The target is an SRPBCC domain-containing protein from the Cyanobacteriota/Melainabacteria group.

Target sequence: MLTAITTNKTANSLKIQRTVNAPVQRVYKAWTDPTQMQKWFGCEYVTDISVSQNLAVGGNYKICMTTAPDGVVVTVHGAYKEIVPNRKLVYTWNSDSTEYPASDTLISVEFISRGSATEIVLEHTNFALEKSVEGHAIGWTAAFTKITDLVEAG

Starting binder: ESEFTITVDDDNKELFKALMDIAAYARAFLRPLRKSGKISPKKEKEYTRLFFRIALAALQAYQEAKKNQ

Computed backbone of the complex, before any changes:
């Protein structure tokens, strides 16, 4: 049984969850393999994604998203604080979006095995601006529709 | 400023995607206006946020209408 994508926000945080019909190893790889991240990360108007990363505690990552139609690039970067293979990632999130900027926000995402399925629970916290929480809630919701399609493709 | 929930399921997934596309295309019309000086960079940002807020409001209105049927 597929569940809905549910995104709740407050003034300074958001939480999004969804169960996908794919094992944790596939979902975790989609989240940590730069070539797979390029296929699902971002919202509907992102036309190109470049990902680089050093997947280690203290390692940095960078995501450059090219947006339609004039090719403006939004850059996200941060550092991994915790890595538990196939179970959990904690990392910082900085976005130079002019509409929805973010500085030193924190992502905690868990991958909970439910037999052959995975429950994804993501919390994104430490926002300074409520407008940025709103924008990120929308963006994460859109990205979750895409990761569902990616990991369930058969 | 308000707390809210976005729920996307099989019933509204295509509507959600369409509303995001509409907001993105509306945003795309703002870029030429800003580049030509017809609106300020500040107005471009404000209108972009408004388009996405309108998309969310439309999704919520759909969900409310279904709930009351």
């Amino acid at each position: 049984m597929l569940t809905a994508i549910t995104t709740n926000k407050t003034a300074n945080s958001l939480k999004i969850q969804r169960t996908v019909n794919a094992p944790v190893q596939r979902v975790y790889k989609a989240w940590t393999d730069p070539t797979q991240m390029q296929k699902w990360f971002g919202c509907e108007y992102v036309t190109d994604i470049s990902v680089s990363q050093n997947l280690a505690v203290g390692g940095n990552y960078k995501i450059c998203m090219t947006t339609a139609p004039d090719g403006v690039v939004v850059t996200v970067h941060g550092a991994y604080k915790e890595i538990v293979p196939n179970r959990k990632l904690v990392y910082t999130w900085n976005s130079d979006s002019t509409e929805y900027p973010a500085s030193d926000t924190l992502i905690s995402v868990e991958f909970i095995s439910r037999g052959s399925a995975t429950e994804i629970v993501l919390e994104h916290t430490n926002f300074a601006l409520e407008k940025s929480v709103e924008g990120h809630a929308i963006g994460w919701t859109a990205a979750f529709t895409k990761i569902t399609d990616l990991v369930e493709a058969g | 400023e308000s707390e809210f929930t976005i729920t996307v399921d099989d019933d509204n997934k295509e509507l959600f995607k369409a509303l995001m596309d509409i907001a993105a295309y509306a945003r795309a019309f703002l870029r030429p206006l800003r580049k030509s000086g017809k609106i300020s960079p500040k107005k471009e940002k404000e209108y972009t946020r408004l388009f996405f807020r309108i998309a969310l409001a439309a999704l919520q209105a759909y969900q409310e209408a279904k709930k009351n049927q």

All structures and binding outcomes here are predictions, with no experimental measurements behind them.

## Variant 1: E1R

The binder's N-terminal E1 hydrogen-bonds through its backbone to target E130. E1R is predicted to be neutral. The arginine finds no lasting partner, perhaps because the terminus is mobile, and the starting design remains the template for further mutations.

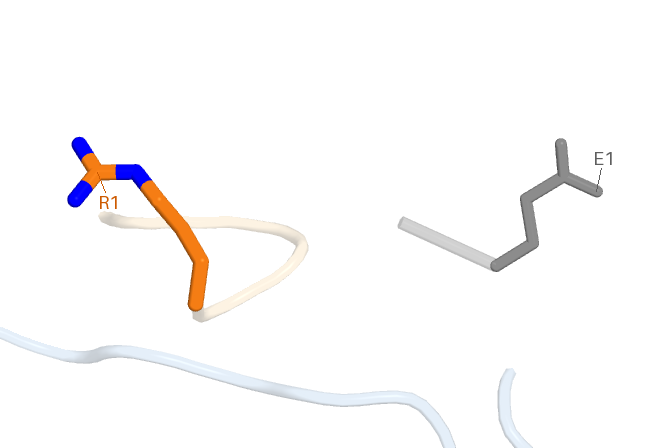
E1R, with the old side chain gray and the new one orange; target residues, blue in close-ups, are too distant to appear here. Here and below, any dashes link polar atoms that lie close in one sampled model; only those that persist from model to model count as bonds in the text.

## Variant 2: E1P+D21K

E1 is replaced again, together with D21 in helix 1, which grazes target E44. Predicted affinity increases, and this becomes the template. P1 only brushes target K9 and E130, K21 still just grazes E44, and binder Y25 now meets target A68. Removing negative charges near two target glutamates may help, though neither mutation is tested alone.

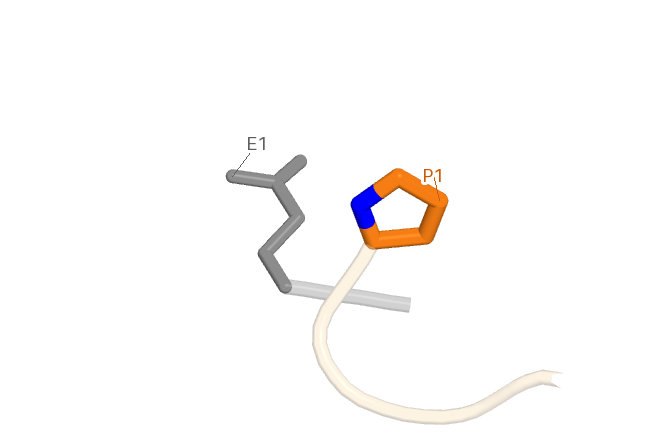
E1P, with no target residue near enough to draw.

## Variant 3: V8F+F16W

V8, in the binder's strand, pairs backbones with target I5 and rests against I5 and T141; F16, in helix 1, lies on target T141 and A142. The pair is predicted to weaken binding sharply. W16 keeps both partners, but F8, now against I5 and T145, loses its backbone pairing, as does binder F4 with target K9. The added bulk probably displaces the strand.

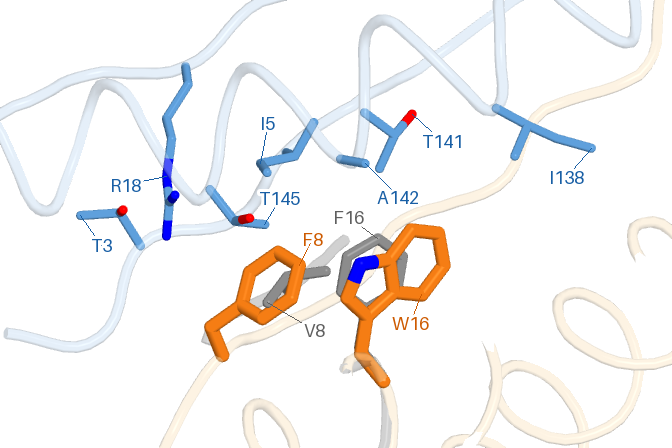
V8F+F16W among target I5, I138, T141, A142 and T145.

## Variant 4: F16S+K17R

F16 covers target T141 and A142, while its neighbor K17 touches target E44 and forms a salt bridge with D149. Predicted affinity decreases steeply. The binder cannot be placed reliably, so there are no contacts to interpret. Since arginine retains the charge, losing the ring is the likelier cause.

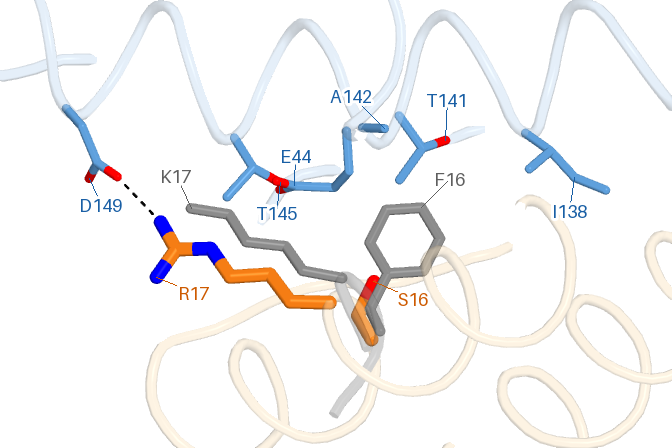
F16S+K17R, with target E44, T141, A142, T145 and D149.

## Variant 5: V8I+K17N

V8 sits against target I5 and T141, and K17 bridges to target D149. Together these mutations leave predicted affinity about unchanged, and neither is kept. I8, β-branched like valine, preserves the strand pairing. N17 trades the salt bridge for a hydrogen bond to target T145, which may compensate.

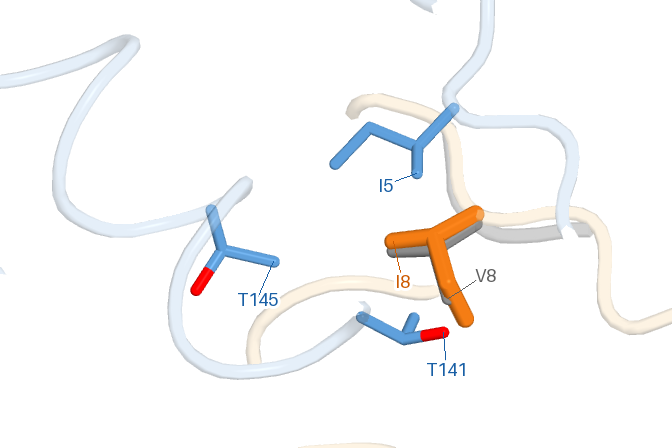
V8I beside target I5, T141 and T145.

## Variant 6: L56I

L56, in helix 2, leans on target I138. L56I is predicted to strengthen binding and joins the template. I56 keeps that partner, while in helix 1 K21 and A24 gain contact with target E44, and R27 with target Y45. Contacts from binder I6, V8 and K13 to target A137, T141 and T145 lapse. The differently branched side chain may let the helices settle more favorably.

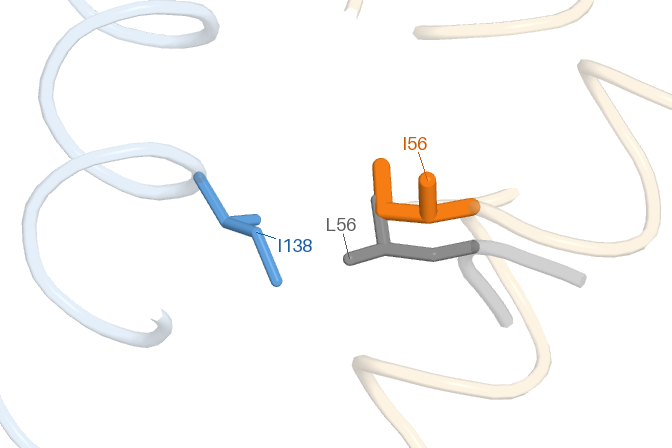
L56I next to target I138.

## Variant 7: T7V+R49H

T7, in the strand, skims target A4 and I5. R49, in helix 2, hydrogen-bonds to the backbone of target E99 and lies against Y100 and the like-charged K131. The combination is predicted to be strongly deleterious. H49 bonds to target Y100 and E134 instead, and binder R31 loses its packing against target P69 and D70. Histidine may be too short to reach E99.

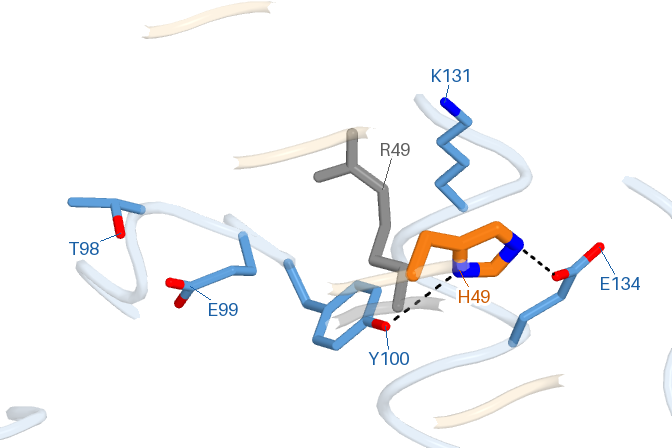
R49H with target E99, Y100, K131 and E134.

## Variant 8: F16Y

In this template F16 covers target T141, A142 and T145. Adding a hydroxyl greatly decreases predicted affinity. Y16 gains a hydrogen bond to the backbone of target I138 but leaves T145, and binder A24, R27 and R31 each lose a contact. Accommodating the hydroxyl seems to shift helix 1.

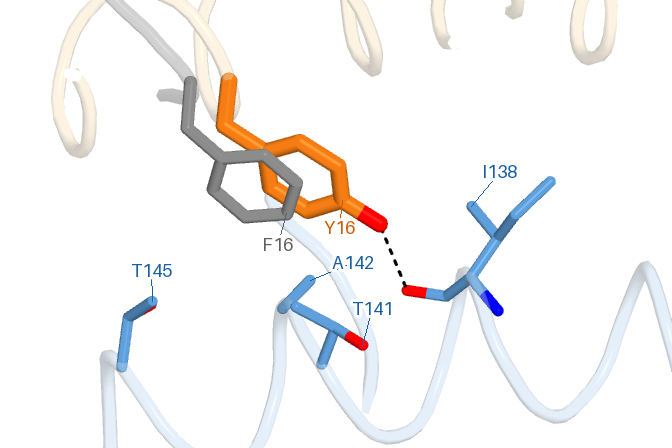
F16Y against target I138, T141, A142 and T145.

## Variant 9: R27H+R49S

Both arginines hydrogen-bond to the target backbone, R27 from helix 1 at A68 and R49 at E99; R27 also lies on target Y45. Replacing them is predicted to weaken binding severely. H27 hardly reaches the target, and S49 bonds to target Y100. A new salt bridge from binder R34 to target D70 apparently cannot make up for the lost reach.

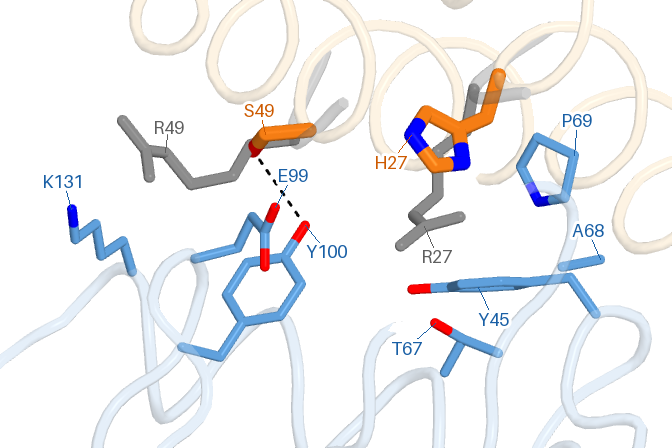
R27H+R49S near target Y45, A68, E99 and Y100.

## Variant 10: T7V

T7, with its glancing contact to target A4 and I5, now changes alone. The mutation is predicted to be neutral and is not kept. The similarly sized valine stays just as peripheral, which points to R49H as the damaging half of variant 7.

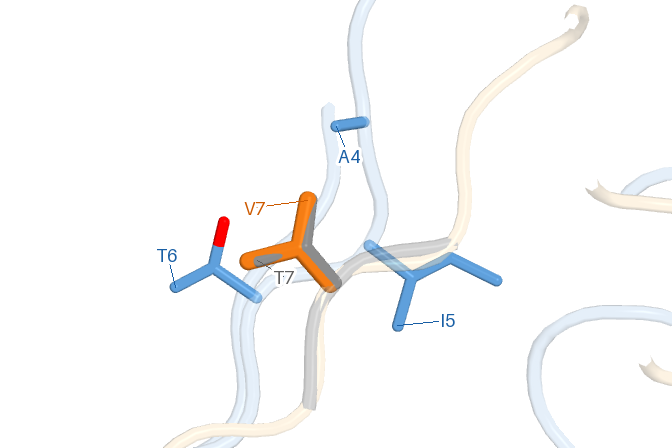
T7V alongside target A4, I5 and T6.

## Variant 11: P41Q

P41, in helix 2, has no stable partner on the target. Predicted affinity holds level, and the template stays. Glutamine finds no partner either, as expected away from the interface.

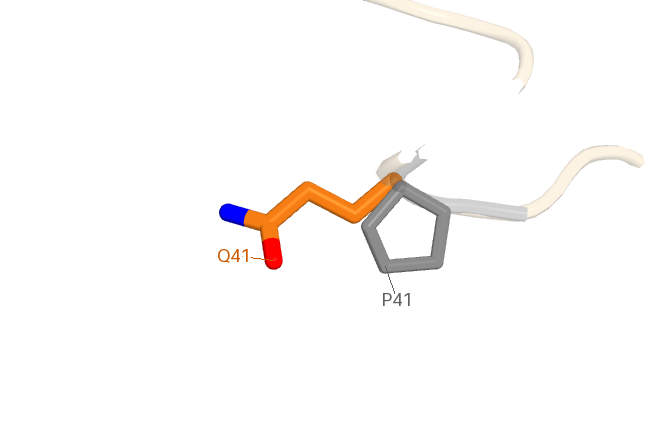
P41Q, with no target residue within drawing range.

## Variant 12: F4M+K45Q

F4, in the strand, pairs backbones with target K9 and lays its ring on K9 and E134. K45, in helix 2, rests on target T98 and E99. A large decrease in predicted affinity follows. M4 keeps the pairing but loses E134, Q45 hydrogen-bonds to target K131 and the T98 backbone, and binder R27 releases target Y45 and A68. Either the missing ring or the missing charge could be responsible.

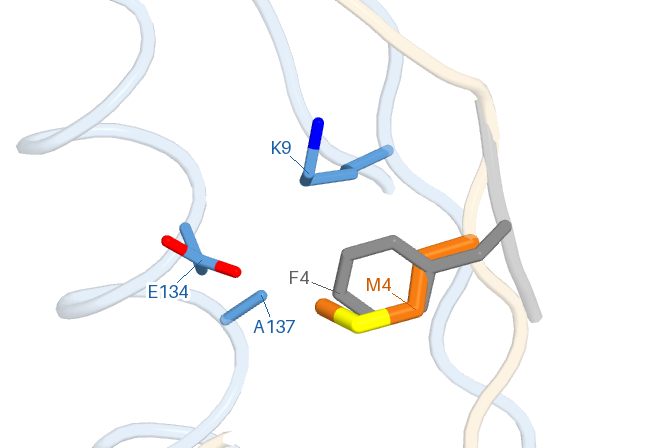
F4M with target K9, E134 and A137.

## Variant 13: S2G+R27K

S2, just before the strand, uses its backbone to bond to target K9, A11 and E130, while R27 holds target Y45 and A68. This pair is predicted to be deleterious. G2 loses the A11 bond, and K27 merely brushes target D70 and E99. Glycine may loosen the terminus, and charge alone seems insufficient to preserve arginine's contacts.

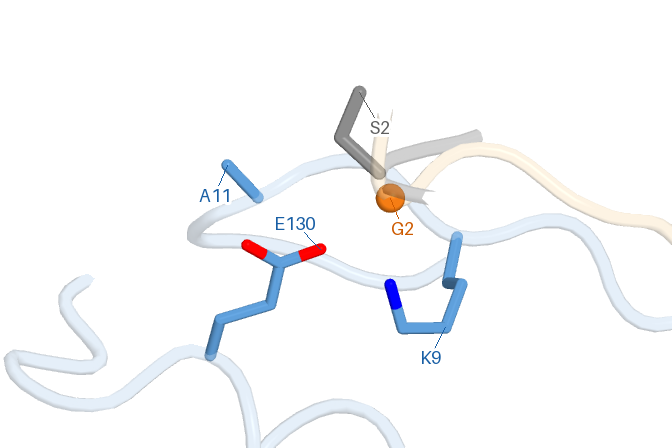
S2G near target K9, A11 and E130.

## Variant 14: D10E+F16R

Loop residue D10 makes no persistent target contact, whereas F16 sits on target T141, A142 and T145. Binding is predicted to weaken drastically, and no dependable model of the complex emerges. Putting a charge on that largely nonpolar patch is the likelier problem, although the mutations are not separated.

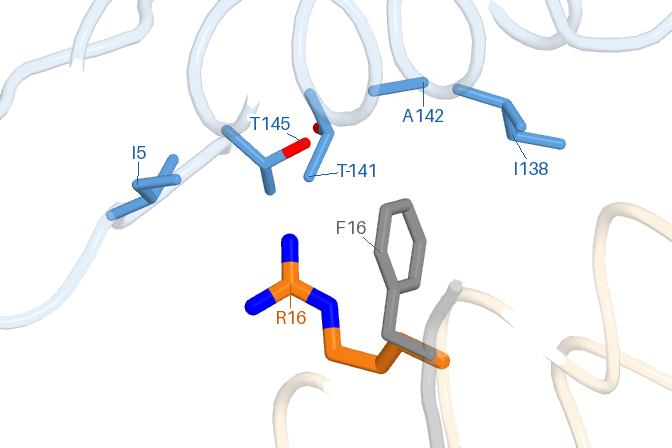
F16R overlaid on the template's pose, with target I5, I138, T141, A142 and T145.

## Variant 15: R27L

R27, which contacts target Y45 and the A68 backbone, is now mutated by itself. Leucine is predicted to be highly deleterious. It scarcely meets Y45, its side chain cannot donate a hydrogen bond, and binder R49 also loses its bond to target E99. Position 27 appears to need arginine's length and guanidinium group.

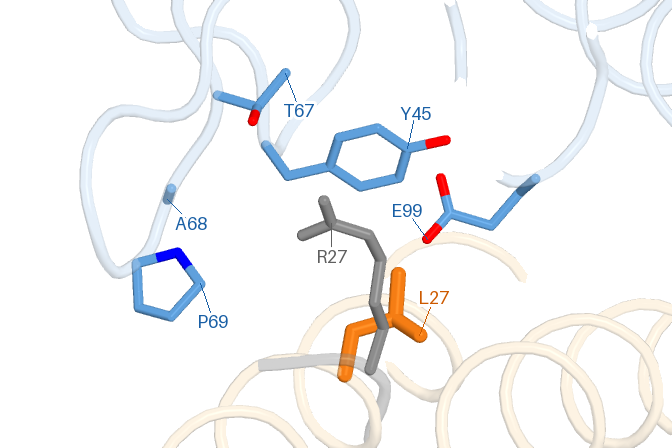
R27L with target Y45, A68 and P69.

## Variant 16: K17N

K17 forms a salt bridge with target D149. With K17N alone, predicted affinity decreases. N17 touches target E44 but has neither the bridge nor the T145 hydrogen bond seen in variant 5. That bond, the accompanying V8I or the older template could explain the earlier neutral result.

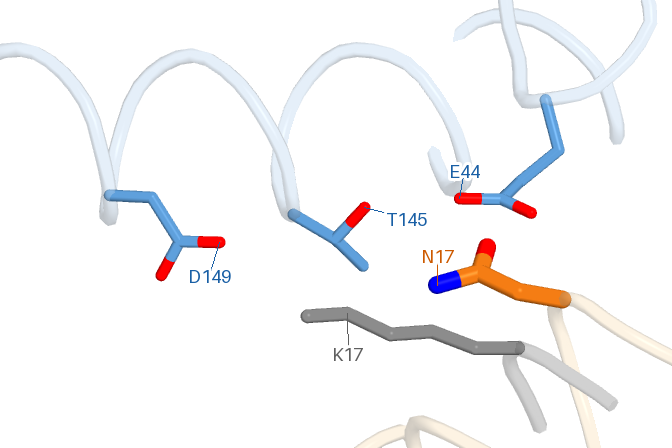
K17N beside target E44, T145 and D149.

## Variant 17: K45M

K45 lies along target T98 and E99. Methionine is predicted to weaken binding substantially. It keeps both contacts, though the distant binder S2 loses its bonds to target K9 and E130. Local packing does not explain the result; losing positive charge near E99 might, and would also fit variant 12.

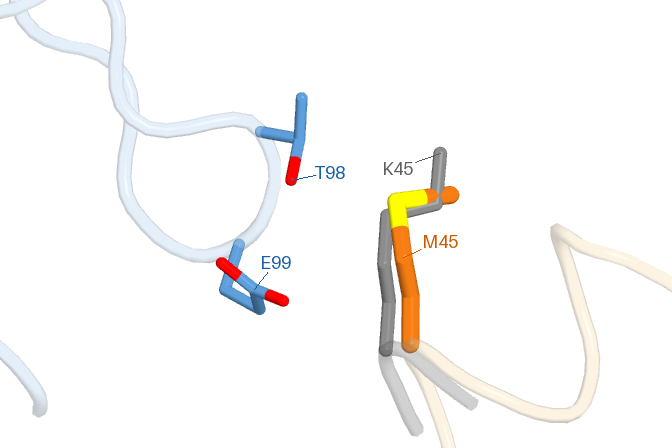
K45M against target T98 and E99.

## Variant 18: F16M

F16 spans target T141, A142 and T145. With methionine there, predicted affinity decreases sharply. M16 retains only A142, and binder A24, R27 and R31 shed contacts too. A flexible chain apparently cannot replace the broad, flat ring.

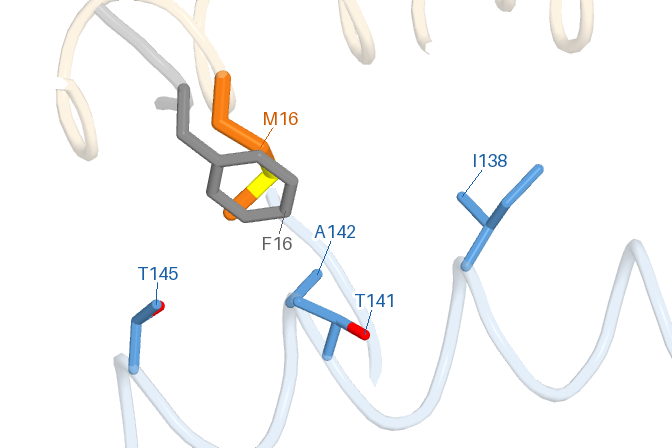
F16M among target I138, T141, A142 and T145.

## What the predictions favor

The best design is variant 6, carrying E1P+D21K+L56I, with predicted affinity far above that of the starting binder.

Final sequence: PSEFTITVDDDNKELFKALMKIAAYARAFLRPLRKSGKISPKKEKEYTRLFFRIAIAALQAYQEAKKNQ

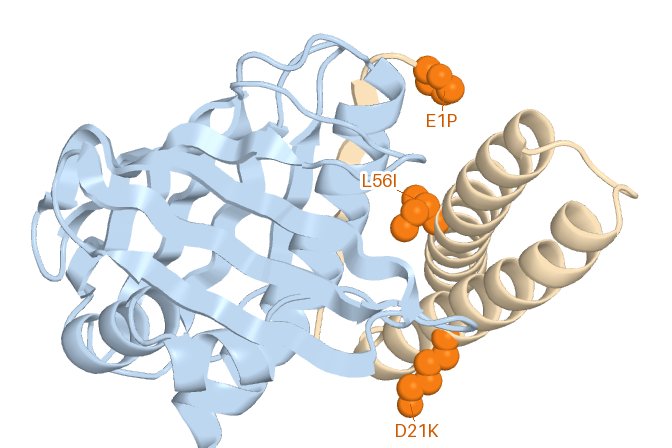
The final complex, with the target pale blue, the binder pale orange and the mutated side chains as orange spheres.

The predictions favor a binder whose strand pairs through F4, I6 and V8 with target K9, T7 and I5, with valine or perhaps isoleucine at position 8. Against target T141, A142 and T145 they favor phenylalanine at binder position 16, where even tyrosine and methionine are costly. On target I138, isoleucine at binder position 56 does better than leucine.

Around this core, the models prefer long, positively charged binder side chains: R27 and R49 reaching the target backbone at A68 and E99, K45 beside target E99, and K17 bridging to target D149. Removing acids near target E44 and E130 may also help, while binder positions 7 and 41 tolerate the mutations tried. The changes to avoid are those that crowd the strand, alter the F16 ring, or shorten or neutralize these basic side chains.